Side-chain preferences at a modelled interface between a nanobody and an mRNA interferase

The target is an mRNA interferase from Bacillales, or possibly one domain of it: MKRGDVYLADLSPVKGSEQGGKRPVVIIQNNTGNKYSPTVIVAAITGKINKAKIPTHVEIDADTYHLDMDSVILLEQIRTIDKKRLLERLTNLSEEKMKEVDNALAISVDLHPLT

The starting binder is a 126-residue nanobody: QVQLQESGGGLVQAGGSLRLSCAASGGSGPILNMAWFRQAPGKAREFAAGINLSGSIIDYEDSVKGRFTISRDNAKNTMYLQMNSLKPEDTAVYYCAADDRIFVGPVINWGKLDYWGKGTQVTVSS

Folding the sequences together gives this model.
């Protein structure tokens, strides 16, 4: 697996009934971690319901990525999960899209760009 | 273009079994989601069972749970429906449906699949 890959993941909670379940996620962990760690850092993907722009959201076009609907990557909803939760590799994001992900992630965790 | 070919339909006595097959061909990428729908005479077409590429998601309509088993062989690009304990109410044309799109929601919308087969008749006599 590589950074920028999109997987179906089982996010079901060990406890409670919140929005666990099987959803697309994007791998945002560095590739050294992707190779050697038993865990992986992911950001959730969900369908786009409205057009409000949020700086931690990255839009992904349905036609471009062969999705059933226009969607968003939620960089404010990141998780570390065990790799066993990854069920199926679905696609991968372009380098251009991953630059948008990088920027949104930096905003989400309050990292300042170096100038 | 994705093309779907159903087979294995026929006449069977109540309590009997049939195995349906759906072979997919064509298209430029993998077929991700596949499902069986059925349409009884004079009724709307309804979902029966669905399966994703890895088999990690399998859904059944309530009236077929425990009697029908959906599976797929990705090396042959073929989906199966093992139908056991058949009832006269199972009499219908059974359609294979498939899609090569990624479904983003937490629940696959089996009604939005793009590609459909011509159907195979299943008749269950009492």

Numbering is sequential along each chain and follows no antibody scheme. All structures and changes in binding are computed predictions, and none has been checked by measurement.

The site combines a target loop carrying His66, Leu67 and Asp68 with neighbouring strands. The binder's CDR3 lies along this loop, where Ile102 forms backbone hydrogen bonds and, with Val104, rests on a largely nonpolar surface around target Leu67. In CDR2, binder Asn52 and Ser54 hydrogen-bond to target Glu88, while binder Ile57 lies against target Leu8 and Lys22. Each variant is made from the working design, the best binder up to that point.

1. Mutating Leu53 to Pro, Ser56 to Asp and Pro106 to Tyr gives a variant predicted to bind far worse. Pro53 only grazes target Glu88, Asp56 loses contact with target Leu87, and binder Asn52 loses its hydrogen bond. Tyr106, like the proline, rests on target Arg23. A constrained backbone and a new acid may unsettle CDR2, although the mutations cannot be judged separately.

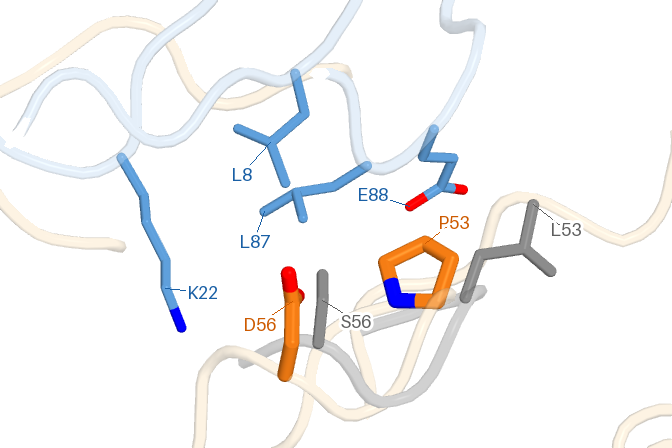
Ser56 to Asp and Leu53 to Pro near target Lys22, Leu87 and Glu88, with old side chains gray, new ones orange and target residues blue. Each close-up shows one of several predicted models, with close polar atoms joined by dashes; the discussion ignores those that don't recur across predictions.

2. With Leu32 to Arg, in CDR1, the nanobody is predicted to bind better. The leucine has no lasting contact, whereas arginine forms a salt bridge with target Glu88 and a hydrogen bond to the backbone of target Leu90. Its reach and positive charge appear to outweigh a backbone hydrogen bond lost at binder Ser54. This becomes the working design.

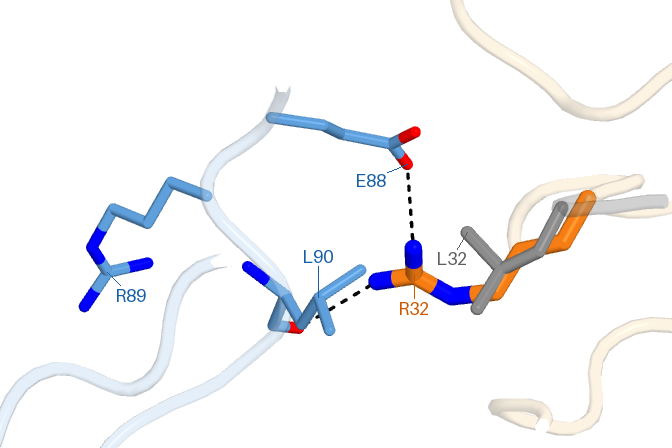
Leu32 to Arg beside target Glu88, Arg89 and Leu90.

3. Arg32 to Asn, Asp100 to Arg and Val104 to Ile together make predicted binding far worse. The short, neutral Asn32 scarcely reaches target Glu88, and Arg100 gives up the aspartate's hydrogen bond and packing with target His66. Ile104 keeps most of the valine's contacts, exchanging target Ile45 for Pro24. The lost polar interactions are the likelier cause, and the variant is discarded.

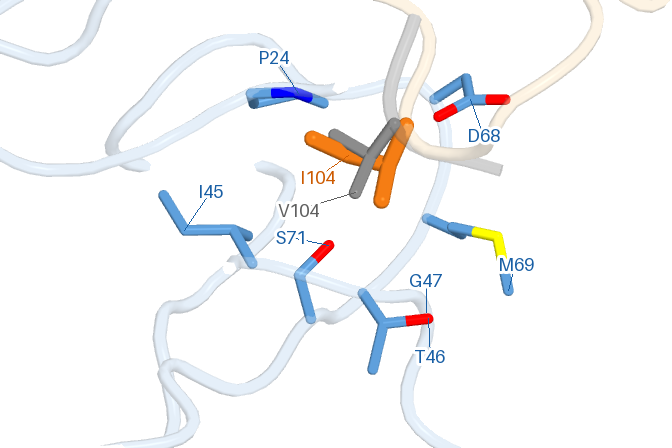
Val104 to Ile among target Pro24, Ile45, Thr46, Asp68 and Ser71.

4. A variant combining Gly29 to Arg, Pro106 to Ser and Asp114 to Lys is predicted to bind better. In CDR1, Arg29 lies against target His66, where glycine has no stable contact, and binder Ser54 regains its backbone hydrogen bond. In CDR3, position 106 stays at the fringe near target Arg23, and position 114 remains unengaged. The added contacts could explain the gain, but no mutation is isolated. All three are carried forward.

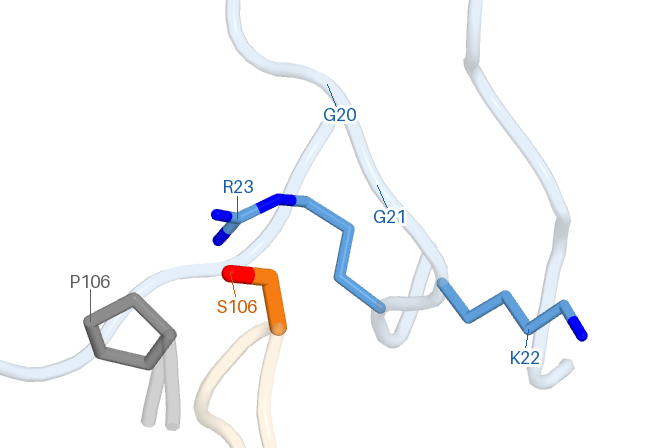
Pro106 to Ser next to target Gly20, Gly21, Lys22 and Arg23.

5. Predicted binding is far worse after Arg101 to Lys, Ile102 to Tyr and Phe103 to Ile. Lys101 loses contact with target His66, while Ile103 stays on target Asp68. Tyr102 adds contact with target Tyr65 and a hydrogen bond to the backbone of target Leu90, but binder Arg32 loses its own bond to that backbone, and CDR2 loses contacts too. The large ring may gain its interactions at its neighbours' expense.

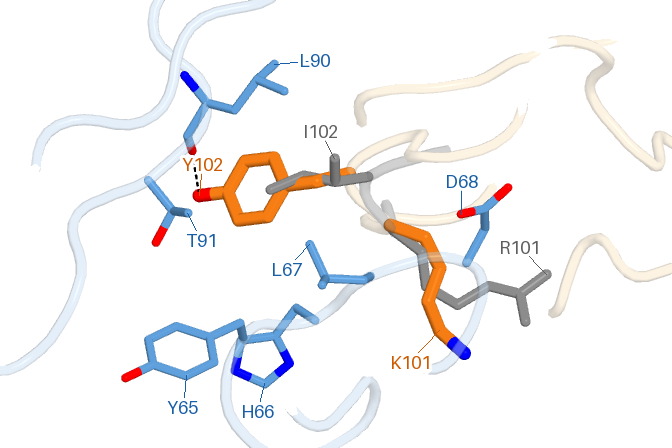
Ile102 to Tyr and Arg101 to Lys with target Tyr65, His66, Leu67 and Leu90.

6. The combination of Asn52 to His, Ile102 to Pro and Lys112 to Ser is predicted to bind far worse. The complex cannot be modelled reliably, so its new contacts are unknown. Proline lacks an amide hydrogen and might disrupt the backbone pairing of position 102 with target His66 and Asp68, and histidine might not reproduce the asparagine's bond to target Glu88.

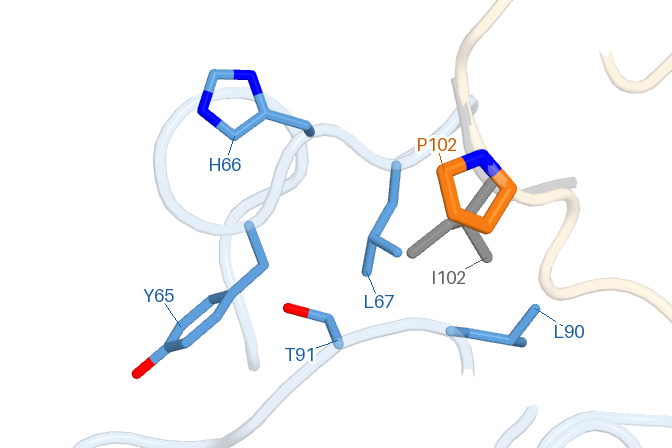
Ile102 to Pro with target His66, Leu67, Leu90 and Thr91.

7. On its own, Arg101 to Lys worsens predicted binding. Arginine lies across target His66, Leu67 and Asp68, whereas lysine retains only Leu67. Because the charge is unchanged, the broad, flat end of arginine is probably what suits this loop.

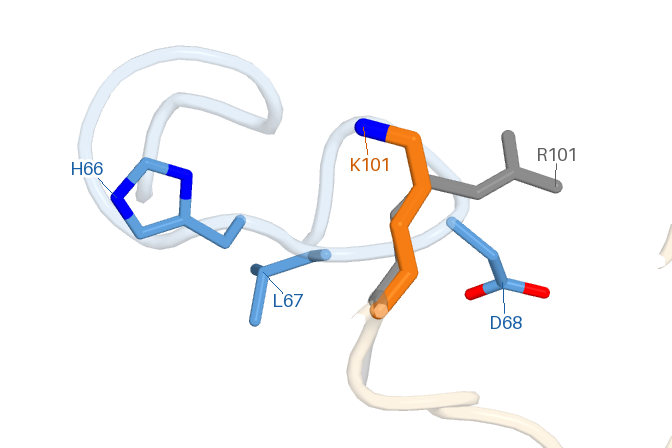
Arg101 to Lys against target His66, Leu67 and Asp68.

8. Ser54 to Arg, Phe103 to Tyr and Ser106 to Gly yield a variant predicted to bind worse. Arg54 keeps the backbone hydrogen bond to target Glu88 but loses the side-chain one, and no salt bridge replaces it. Tyr103 stays on target Asp68 and Gly106 remains marginal. Binder Ser56 gains a bond to target Glu88, but binder Leu53, Ile57 and Arg101 all lose some packing. An opposite charge nearby seems insufficient without suitable geometry.

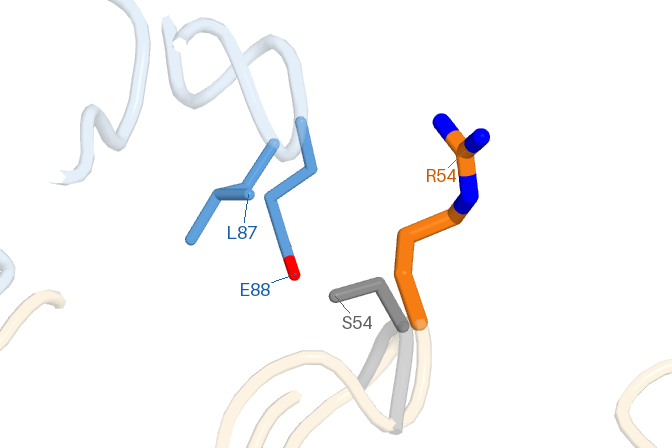
Ser54 to Arg beside target Leu87 and Glu88.

9. Ser28 to Thr leaves predicted binding essentially unchanged. Neither residue at this CDR1 position engages the target consistently, so the extra methyl group presumably has little to act on. The working design keeps serine.

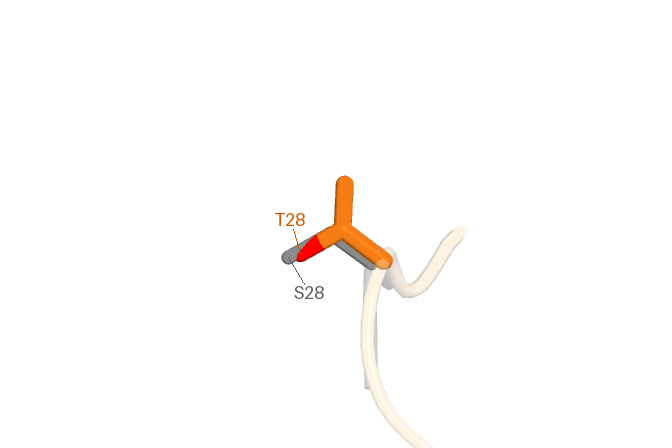
Ser28 to Thr, with no target residue near enough to be drawn.

10. When Ile102 is mutated to Thr, the nanobody is predicted to bind worse. The backbone pairing survives, as does packing with target Leu67 and Leu90, but contact with target Thr91 disappears, and binder Val104 parts from target Pro24. A smaller, more polar side chain probably fills this surface less well.

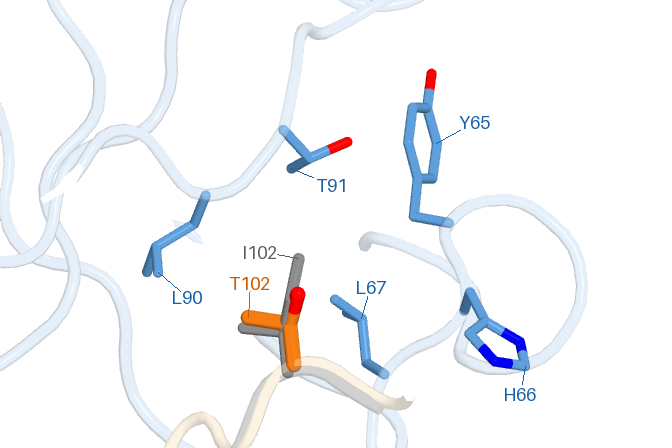
Ile102 to Thr among target Leu67, Leu90 and Thr91.

11. Introducing Arg29 to Asn, Ile102 to Phe and Phe103 to Asp makes predicted binding far worse. Asn29 stays on target His66 and adds a hydrogen bond. Phe102 keeps the isoleucine's contacts and reaches target Pro24, which binder Val104 relinquishes. Asp103 places a negative charge beside target Asp68. That repulsion is a plausible cause, although bulk at position 102 may contribute.

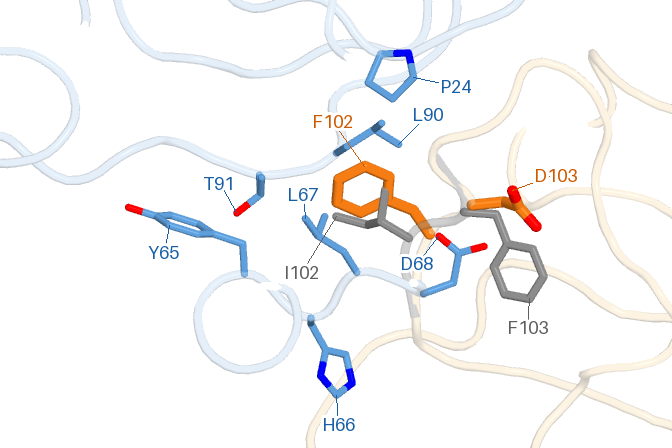
Ile102 to Phe and Phe103 to Asp with target Pro24, Leu67, Asp68 and Leu90.

12. Pro30 to Asn, Asn33 to Leu and Ile57 to Arg produce a variant predicted to bind better. The two CDR1 positions have no persistent contact before or after, and Arg57 covers target Leu8 and Lys22 as isoleucine does. The only new interaction is a backbone hydrogen bond from binder Asp100 to target His66. The contacts explain little here, and the effect may be indirect, through loop shape. All three mutations enter the working design.

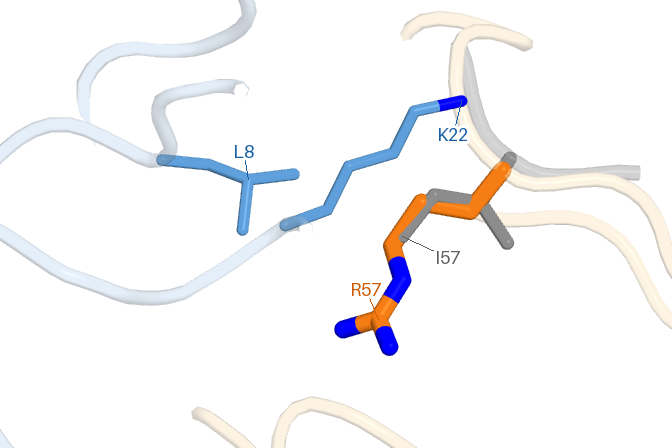
Ile57 to Arg against target Leu8 and Lys22.

13. The single mutation Arg101 to Gly gives worse predicted binding. Packing across the target loop shrinks to a glancing contact with His66, and binder Asp100 loses its hydrogen bonds and packing with that histidine. Arginine may therefore both cover the loop and steady its neighbour, as flexible glycine cannot.

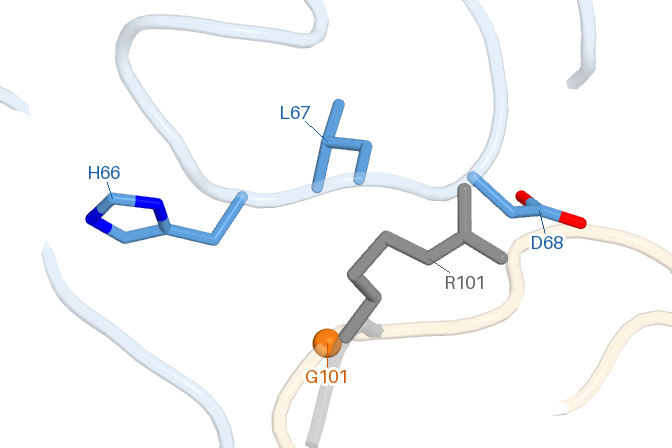
Arg101 to Gly beside target His66, Leu67 and Asp68.

14. With Arg32 to Ile, Ser54 to Phe and Asp100 to Glu, the nanobody is predicted to bind far worse. Ile32 forfeits the salt bridge and the contacts with target Leu90. Phe54 touches target Glu88 without hydrogen bonding, and Glu100, despite its conserved charge, hardly meets target His66. Binder Arg57 also leaves target Leu8. A new bond from binder Ser56 to target Glu88 apparently cannot offset these losses.

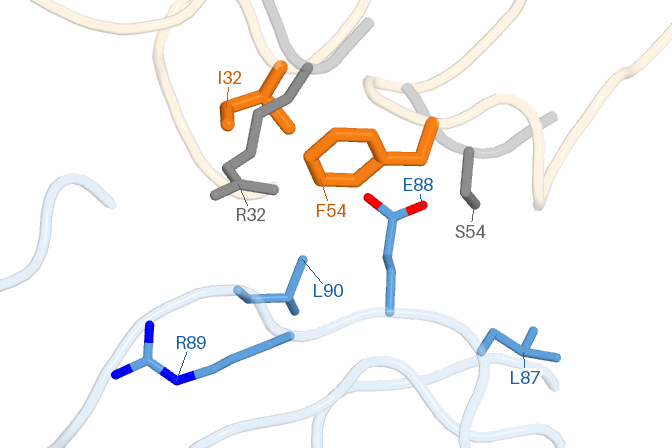
Ser54 to Phe and Arg32 to Ile along target Leu87, Glu88, Arg89 and Leu90.

15. Predicted binding is worse with Phe103 to Met. Both side chains rest on target Asp68, so the contacts do not account for the difference. The rigid ring may offer a better-defined surface than the flexible methionine.

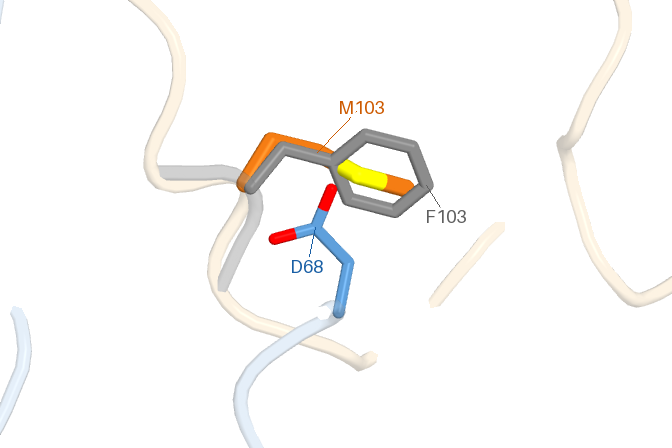
Phe103 to Met beside target Asp68.

The best design overall is variant 12, which has a confidently modelled interface and is predicted to bind far better than the start. It carries Gly29 to Arg, Pro30 to Asn, Leu32 to Arg, Asn33 to Leu, Ile57 to Arg, Pro106 to Ser and Asp114 to Lys.

Its sequence is: QVQLQESGGGLVQAGGSLRLSCAASGGSRNIRLMAWFRQAPGKAREFAAGINLSGSRIDYEDSVKGRFTISRDNAKNTMYLQMNSLKPEDTAVYYCAADDRIFVGSVINWGKLKYWGKGTQVTVSS

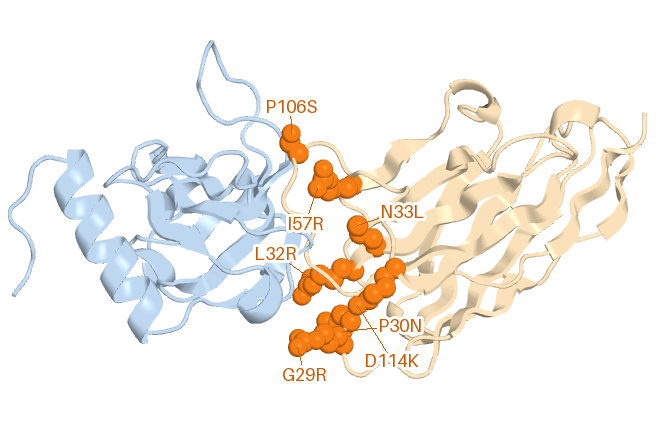
The final complex, with the target pale blue, the binder pale orange and side chains that differ from the start as orange spheres.

The predictions favor a binder that holds two parts of this target at once. Along the target loop from His66 to Asp68, they favor a short acid at binder position 100, arginine at 101, a medium-sized hydrophobic residue with a free backbone amide at 102, and phenylalanine at 103, with Val104 covering the adjoining strands. At target Glu88, they favor the long, positive Arg32 of the binder, supported by small hydrogen-bonding residues at 52 and 54. Single mutations support the choices at 32, 101, 102 and 103. The others, including the arginines at 29 and 57, rest on contacts and combined changes.

The predictions disfavor shortening the side chain at binder position 101 or making 102 small and polar. Less certainly, they also disfavor proline or an aromatic ring at 102, an acid facing target Asp68, and bulky replacements for binder Ser54.